# Shaping an antibody against a RadC-like JAB domain

The binder, an antibody Fv, covers a patch of strands and loops on a RadC-like JAB domain-containing protein from Sphingomonadaceae. This surface mixes acidic, basic and hydrophobic side chains. Every structure and effect described here comes from computational prediction rather than measurement.

Target sequence: MPLLDSTQFLLLNDEWTPIHRVSADDDWREVVHELLQHDSQWLVIEQQRFDDQSPAPRWADIRFSRAISRRLRPIEVKLADHVIQGRGHHFSFRAAGLL

Starting antibody: VH: QVQLVQSGAEVKKPGASVKVSCKASGYDFILGPVHWVRQAPGQGLEWMGYIRPKRGDTKYAQNFQDRVTMTRDTSISTAYMELSRLRSDDTAVYYCARSVSPVILLYFDYWGQGTTVTVSS VL: DIVMSQSPSSLSASVGDRVTITCKSSQSLYKSNLQDNLLAWYQQKPGKSPKLLIYWASTRESGVPDRFSGSGSGTDFTLTISSLQPEDFATYYCQQAYNGWTFGQGTKLEIK

Co-folded model of the target and the binder:
């Protein structure tokens, strides 16, 4: 039976040090609580492609990346990267110039 | 694409200083720290410290604290490591290293080619 | 500081063999906030810079062959090469990132 992509948020401080990881399936209020509780200034989207398929970005991934960036703006947190893993490779939005 | 290119080999006498450069390209230099790691002949890897290019703040390994200075010039995307009061046991290959991705920021997916520093009388 | 000990210091193996290298830390590398172990594995060939193989103890870096896998948790970690190839002749290092950056002393792999 096929599974949906598995996505987590990696929370970083202003030094880009990882401090906390939460599931993207969690209520956004829980994500905000963790960001504020840990004085987190950066967030990374960590995405595992369903069934270990190609990490190449799809339109929905770009929309999701932009939606998260919009949600972070009011709380002055930045999207540090969006990384998609699949087939032994990864795709970085930042390295590709999409951020 | 992403590259870290270091300055050339140096031969120094004991008591001198050496300054190694590390020029970055292919990513946003100010995001994330640049680390320095050395390797003496036939020995393992030894972490020396890092500099964060954005703020210029540093953290040094304890055994280098008194002798190392790390700086950067953001206008040319270059980090520097200077080691003073050189001793013969400072003979090593010196690497700059970093991650260009925050998911692996604590680890080093890109390394410079290394700079051989030889300290001999 | 966290001390990293690798075993063995060197080994010889034949092409096609399964090879296991271990790394032991002086304290746990598991950080519950991150739900992960802060350990990496590197490969270094003579005259070359190290190459990242595994990070977060078990996650393979892009472009690293499937025959490389990492496992373990807490203080005990293992790098496994499931079917040794001639190009795997190298020295392997573990590295903790829990508190500072400390490398193991290395394991030299010789292929016979």
């Amino acid at each position: 039976m096929p599974l949906l992509d598995s996505t987590q948020f990696l929370l970083l401080n202003d030094e880009w040090t990882p401090i906390h990881r939460v599931s993207a399936d969690d209520d956004w209020r829980e994500v905000v609580h963790e960001l504020l509780q840990h004085d987190s200034q950066w967030l990374v989207i960590e995405q595992q492609r369903f069934d270990d398929q190609s990490p190449a970005p799809r339109w929905a991934d770009i929309r999701f990346s932009r939606a998260i960036s919009r949600r972070l703006r009011p709380i002055e947190v930045k999207l540090a990267d969006h990384v998609i893993q699949g087939r032994g490779h990864h795709f970085s939005f930042r390295a590709a110039g999409l951020l | 694409q992403v590259q870290l290119v270091q300055s050339g080999a140096e031969v120094k006498k004991p008591g001198a200083s050496v300054k190694v450069s590390c020029k970055a390209s292919g990513y946003d230099f100010i995001l994330g720290p640049v680390h320095w790691v050395r390797q003496a002949p036939g020995q393992g890897l030894e972490w020396m410290g890092y500099i964060r290019p954005k703020r210029g703040d540093t953290k040094y390994a304890q055994n280098f604290q008194d002798r190392v200075t790390m700086t950067r010039d953001t206008s040319i995307s270059t980090a520097y490591m200077e080691l003073s009061r050189l001793r013969s046991d400072d003979t090593a290959v010196y690497y700059c290293a970093r991650s260009v991705s925050p998911v692996i920021l604590l680890y080093f997916d890109y390394w410079g080619q290394g700079t051989t520093v030889t300290v001999s009388s | 500081d966290i001390v990293m000990s690798q075993s063995p210091s060197s080994l010889s193996a034949s092409v096609g063999d399964r090879v296991t290298i271990t790394c032991k830390s002086s304290q746990s590398l598991y950080k519950s906030n991150l739900q992960d172990n802060l350990l990496a594995w590197y490969q270094q060939k003579p005259g070359k810079s190290p190459k990242l193989l595994i990070y977060w103890a078990s996650t393979r870096e892009s472009g690293v062959p499937d025959r490389f896998s990492g496992s373990g948790s807490g203080t005990d970690f293992t790098l496994t090469i499931s079917s040794l190839q001639p190009e795997d002749f190298a020295t392997y290092y573990c590295q903790q990132a829990y508190n500072g950056w400390t490398f193991g002393q290395g394991t030299k792999l010789e292929i016979k």

H: marks the binder's heavy chain and L: its light chain; target residues have no prefix. Numbering is sequential along each chain.

Initially, CDR-H2 faces Asp14 and Glu15, CDR-H3 covers Trp16, Pro18 and Val44, and CDR-L1 follows Pro18 through Arg21. Each design is built on and compared with the template, the best design so far.

## H:leucine 105 to alanine, L:aspartate 36 to asparagine, L:arginine 60 to leucine

Q: Would I regret ordering these changes?

A: No, predicted binding improves, and this becomes the template. The smaller H:Ala105 rests on Pro18 instead of Trp16. L:Asn36 gives up a salt bridge to Arg21, while neighbouring L:Gln35 gains packing there and a hydrogen bond to Gln8. L:Leu60 lies against Gly88, whereas the arginine only grazed Gln85. Better fit may outweigh the lost charge pair, though no single change can be credited.

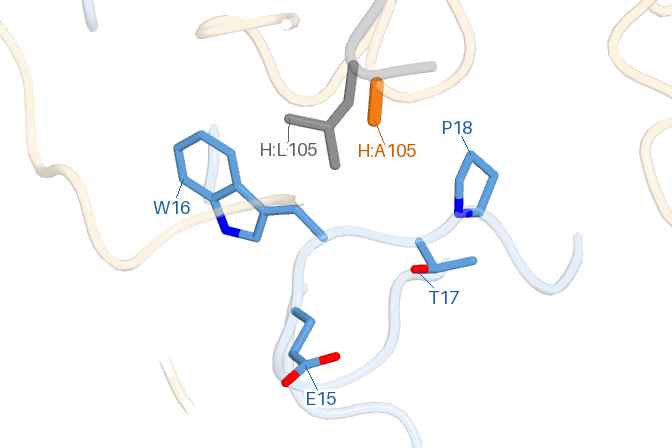
H:leucine 105 to alanine near Trp16 and Pro18, with the old side chain gray, the new orange and target residues blue. These views use one predicted model apiece and draw its polar contacts as dashes; only those that persist from model to model count as bonds in the text.

## H:valine 103 to asparagine, L:asparagine 33 to serine, L:leucine 34 to tyrosine

Q: Which way does binding move?

A: Sharply downward in the prediction, with no reliable placement of the antibody. In the template, H:Val103 contacts Glu46 and Val83, L:Asn33 hydrogen-bonds along Ile19 to Arg21, and L:Leu34 covers Pro18 to His20. Changing their polarity and size together plausibly disturbs both patches.

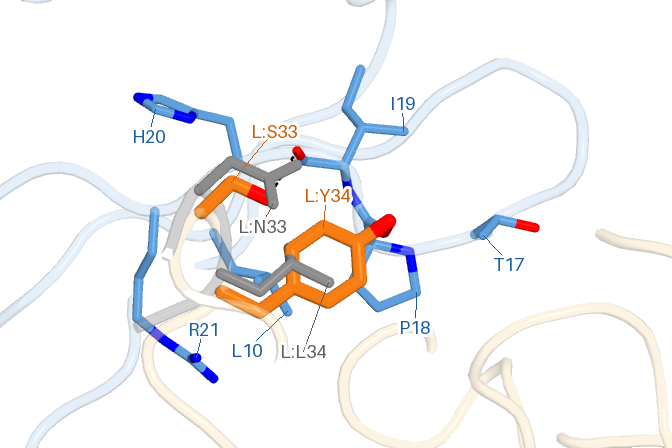
L:leucine 34 to tyrosine and L:asparagine 33 to serine beside Pro18 through Arg21.

## L:leucine 34 to valine, L:tyrosine 55 to tryptophan, L:serine 62 to glycine

Q: Is binding lost with these changes?

A: Yes, predicted binding declines steeply, and the pose is uncertain. Valine may be too short to cover Pro18 to His20. Tryptophan lacks the hydroxyl of framework L:Tyr55, which hydrogen-bonds to Gln85. L:Ser62 only brushes His90, although glycine could loosen its loop.

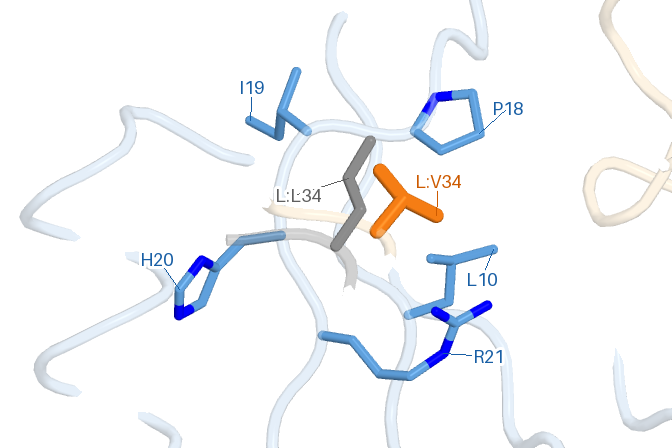
L:leucine 34 to valine near Pro18, Ile19 and His20.

## H:valine 100 to phenylalanine, H:proline 102 to isoleucine, H:alanine 105 to threonine

Q: Does this CDR-H3 recognize the target better?

A: No, predicted recognition worsens. H:Phe100 reaches His90, and H:Thr105 hydrogen-bonds to Trp16 and Thr17. However, H:Ile102 leaves the proline's seat on Val44, Ala80 and Asp81, touching Trp16 and Arg94, and CDR-H2's salt bridges rearrange. Proline's rigid ring may hold a loop shape worth more than the new bonds.

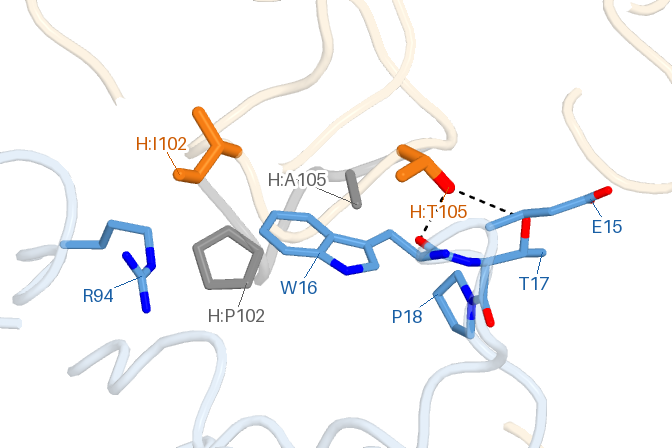
H:proline 102 to isoleucine and H:alanine 105 to threonine near Trp16, Thr17 and Arg94, with the old binder laid onto the new pose.

## H:aspartate 57 to leucine, L:asparagine 33 to tyrosine

Q: Is this a pair I'd regret ordering?

A: Probably; predicted binding is far worse, with no dependable pose. Leucine removes a negative charge near Glu15, which should be harmless electrostatically. Suspicion therefore leans toward the bulky tyrosine, which replaces L:Asn33 and its hydrogen bond to the Ile19 backbone.

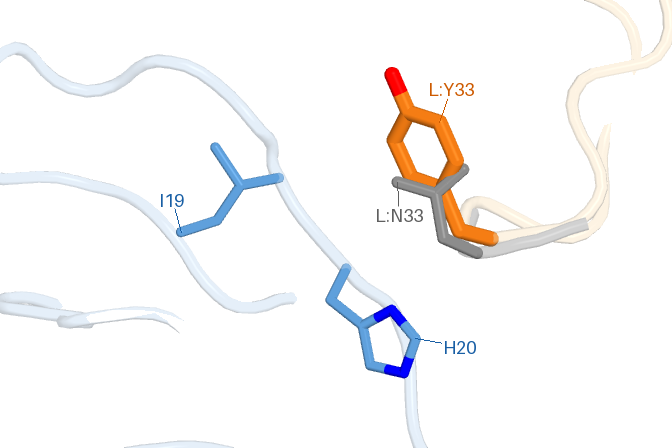
L:asparagine 33 to tyrosine beside Ile19 and His20.

## H:proline 33 to tyrosine, L:glutamate 61 to serine

Q: In which direction does binding shift?

A: Far downward, as modelled, leaving the complex unresolved. H:Pro33 has no lasting target contact and L:Glu61 only skims His90, so contacts do not explain this. The proline may support CDR-H1's shape.

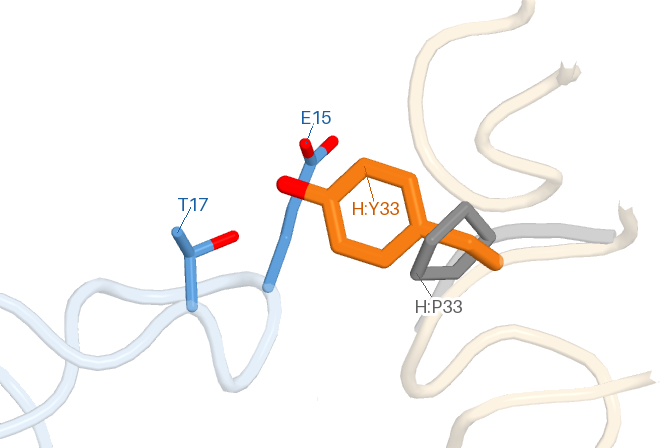
H:proline 33 to tyrosine near Glu15 and Thr17, laid onto the template's pose.

## H:arginine 52 to glutamate, L:asparagine 36 to valine

Q: Does this pair cost binding?

A: Yes, computed binding falls heavily, and no trustworthy pose emerges. H:Arg52 forms a salt bridge with Glu15, so glutamate there would probably repel the target. L:Asn36 has only a glancing contact with Arg21, but valine could also contribute.

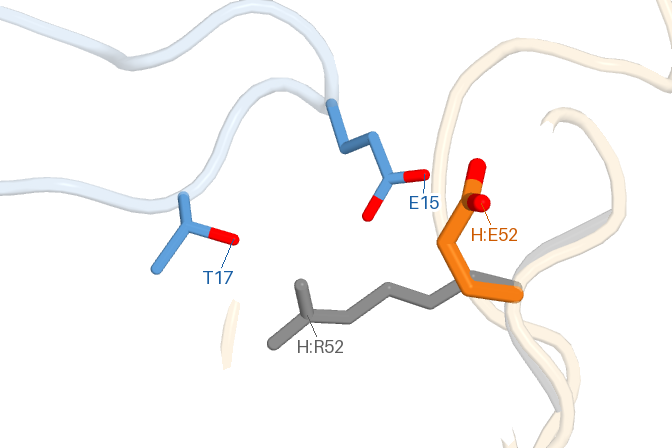
H:arginine 52 to glutamate near Glu15 and Thr17, laid onto the template's pose.

## H:glycine 32 to serine, L:asparagine 33 to leucine, L:tyrosine 55 to leucine

Q: Do these changes improve recognition?

A: No, predicted recognition is much worse. L:Leu33 lies against His20 and keeps the backbone pairing with Arg21, but loses the Ile19 hydrogen bond. L:Leu55 loses the one to Gln85. H:Ser32 gains contact with Trp16, while H:Lys54 and H:Arg55 lose salt bridges to Asp14 and Glu15. New heavy-chain hydrogen bonds to Glu15 and Asp81 apparently cannot compensate.

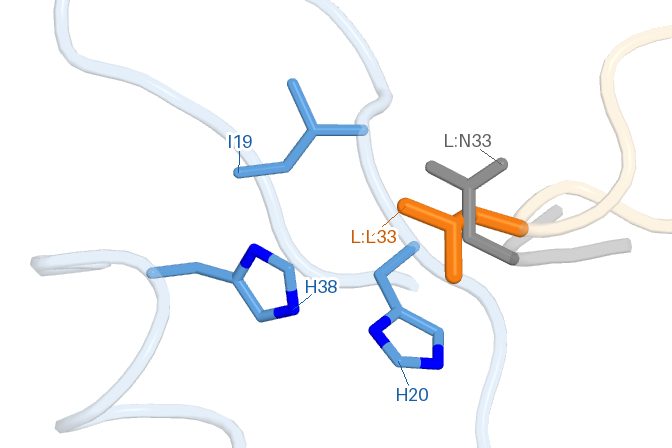
L:asparagine 33 to leucine with Ile19, His20 and His38.

## H:valine 34 to serine, H:aspartate 57 to asparagine

Q: Where does this pair take binding?

A: Upward: predicted binding improves, giving a new template. H:Asp57 sat near the like-charged Glu15, whereas the similarly sized, neutral asparagine hydrogen-bonds to it. H:Arg52 also gains a bond to Thr17. Relief of repulsion is the likely reason, though H:Ser34, with no steady target contact, could act indirectly.

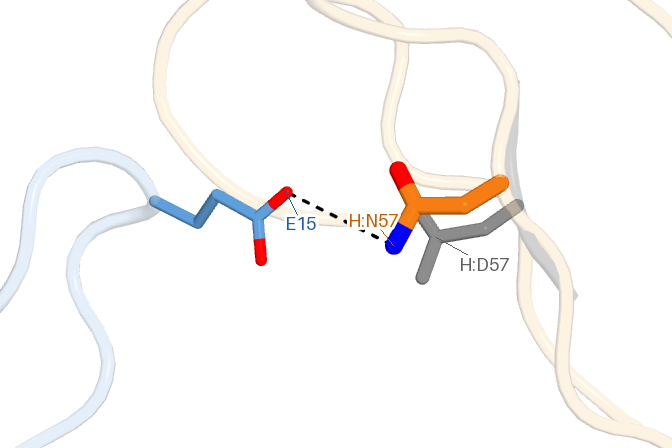
H:aspartate 57 to asparagine beside Glu15.

## H:aspartate 109 to glutamate, L:glutamate 61 to glutamine

Q: Is binding lost here?

A: No, a gain is predicted, and both changes join the template. Neither position touches the target consistently, before or after, so the contacts leave the gain unexplained.

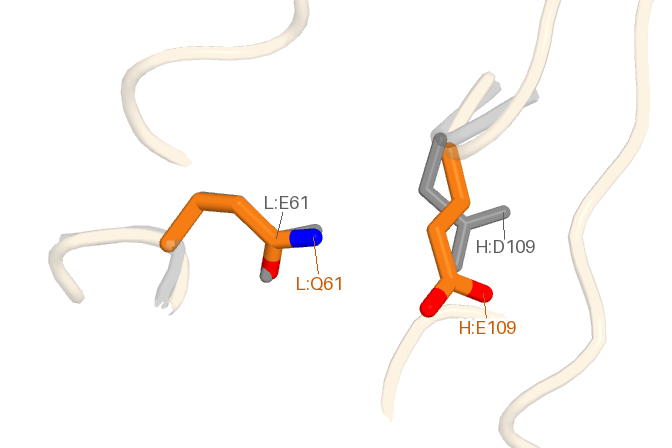
L:glutamate 61 to glutamine and H:aspartate 109 to glutamate, with no target residue close enough to draw.

## H:valine 100 to arginine, L:tryptophan 56 to glutamine

Q: Does this pair confer better recognition?

A: No, modelled recognition worsens greatly. L:Trp56 presses against Arg21, which glutamine scarcely reaches, and L:Gln35 loses its packing there too. H:Arg100 trades a faint Trp16 contact for Ala95, while H:Pro102 slips off Ala80. Losing an aromatic face against arginine, shifting CDR-H3, or both could be responsible.

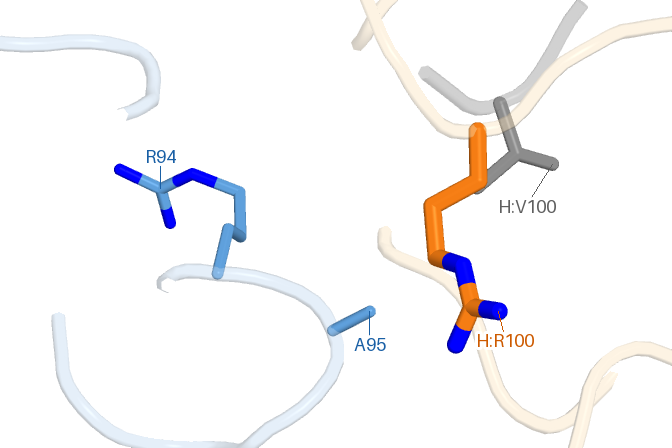
H:valine 100 to arginine near Arg94 and Ala95.

## H:arginine 52 to tyrosine, H:asparagine 57 to lysine, L:asparagine 33 to leucine, L:serine 62 to asparagine

Q: Would I be sorry to order this design?

A: Probably; predicted binding gets worse. H:Lys57 gains a salt bridge to Glu15, but H:Arg55 loses its own, and H:Tyr52 merely rests there. L:Leu33 spreads over Pro18 to His20 without the Ile19 hydrogen bond, while L:Asn62 stays peripheral. H:Leu106 also loses Pro18. The added packing seems a poor substitute for the lost polar bonds.

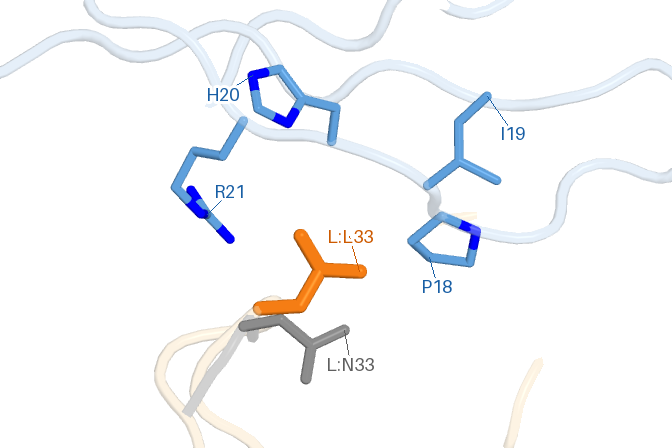
L:asparagine 33 to leucine along Pro18 through Arg21, with the old binder laid onto the new pose.

## H:aspartate 28 to asparagine, H:tyrosine 107 to phenylalanine

Q: Which way, if any, does binding go?

A: Neither: predicted binding is about the same, and the template stays. Both changes roughly preserve side-chain shape at positions without persistent target contact.

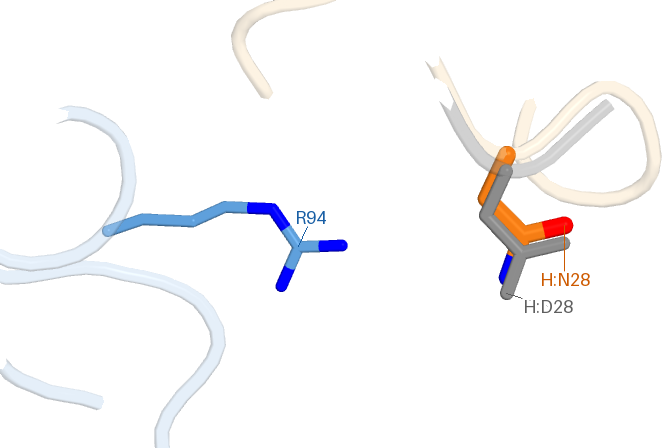
H:aspartate 28 to asparagine, shown with Arg94.

## H:aspartate 28 to asparagine, H:arginine 52 to leucine, H:isoleucine 104 to serine, H:tyrosine 107 to phenylalanine

Q: Is binding lost with this set?

A: No, it is predicted to strengthen, and all four changes are kept. H:Asn28 and H:Phe107 were neutral as a pair, which points to H:Leu52, H:Ser104 or both. Leucine still lies against Glu15, without arginine's salt bridge or hydrogen bonds, so those appear dispensable. H:Ser104 makes no steady contact, but H:Ser101 now hydrogen-bonds to Arg94 and H:Ala105 meets Trp16, while H:Val103 leaves Glu46. CDR-H3 may settle more favorably.

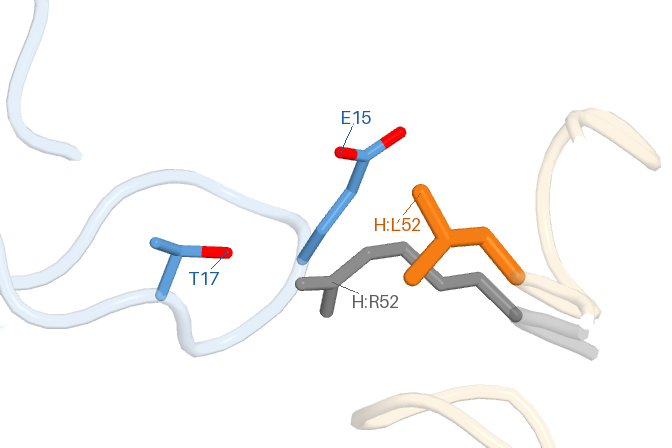
H:arginine 52 to leucine near Glu15 and Thr17.

## H:serine 101 to arginine, L:asparagine 33 to aspartate

Q: Is the target better recognized with this pair?

A: No, predicted recognition worsens. H:Arg101 loses serine's hydrogen bond to Arg94, perhaps through charge repulsion. L:Asp33 retains the backbone pairing with Arg21, but its side chain cannot donate a hydrogen bond to the Ile19 backbone.

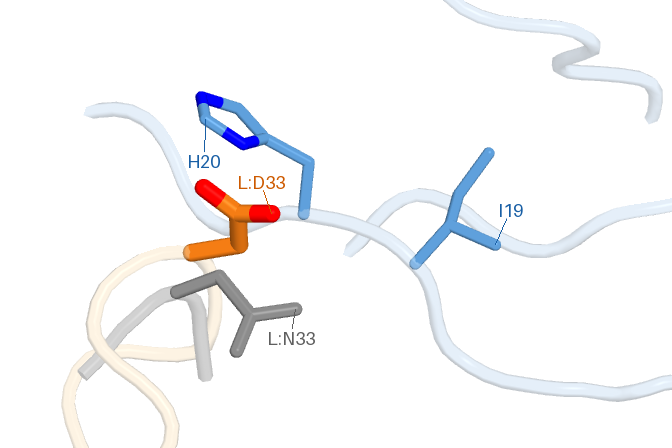
L:asparagine 33 to aspartate beside Ile19 and His20.

## What this target wants

The best design is the template that introduces H:Leu52, with predicted binding far better than the start. It also carries H:Asn28, H:Ser34, H:Asn57, H:Ser104, H:Ala105, H:Phe107, H:Glu109, L:Asn36, L:Leu60 and L:Gln61.

Final antibody: VH: QVQLVQSGAEVKKPGASVKVSCKASGYNFILGPSHWVRQAPGQGLEWMGYILPKRGNTKYAQNFQDRVTMTRDTSISTAYMELSRLRSDDTAVYYCARSVSPVSALFFEYWGQGTTVTVSS VL: DIVMSQSPSSLSASVGDRVTITCKSSQSLYKSNLQNNLLAWYQQKPGKSPKLLIYWASTLQSGVPDRFSGSGSGTDFTLTISSLQPEDFATYYCQQAYNGWTFGQGTKLEIK

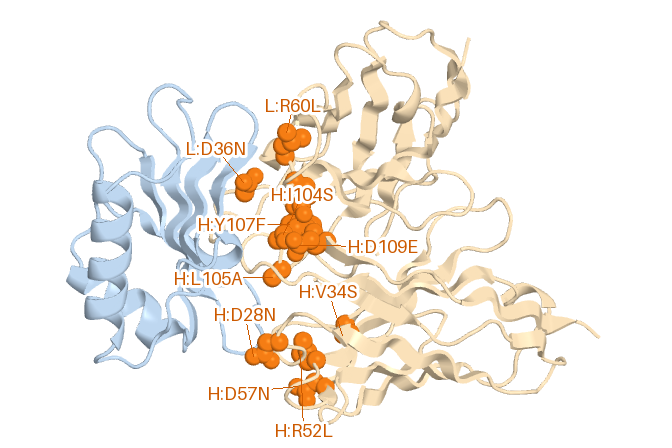
The final complex, with the target pale blue, the binder pale orange and changed side chains as orange spheres.

Because changes come in groups, preferences at single positions are inferences. On the light chain, the predictions favor an amide donor at L:Asn33 for the Ile19 backbone, aliphatic L:Leu34 over Pro18 to His20, polar L:Gln35 and aromatic L:Trp56 at Arg21, and L:Leu60 against Gly88.

On the heavy chain, they favor nonpolar H:Leu31, rigid H:Pro102 and small H:Ala105 around Trp16, with H:Val103 on Val83, H:Leu106 on Pro18 and small, polar H:Ser101 toward Arg94. Asp14 and Glu15 suit positive H:Lys54 and H:Arg55, accompanied by neutral H:Leu52 and H:Asn57.

The predictions argue against acidic side chains facing Glu15, bulky replacements from H:Val100 to H:Pro102, and disturbing L:Asn33, L:Leu34 or L:Tyr55. Every design that replaces one of those light-chain residues is predicted to bind worse.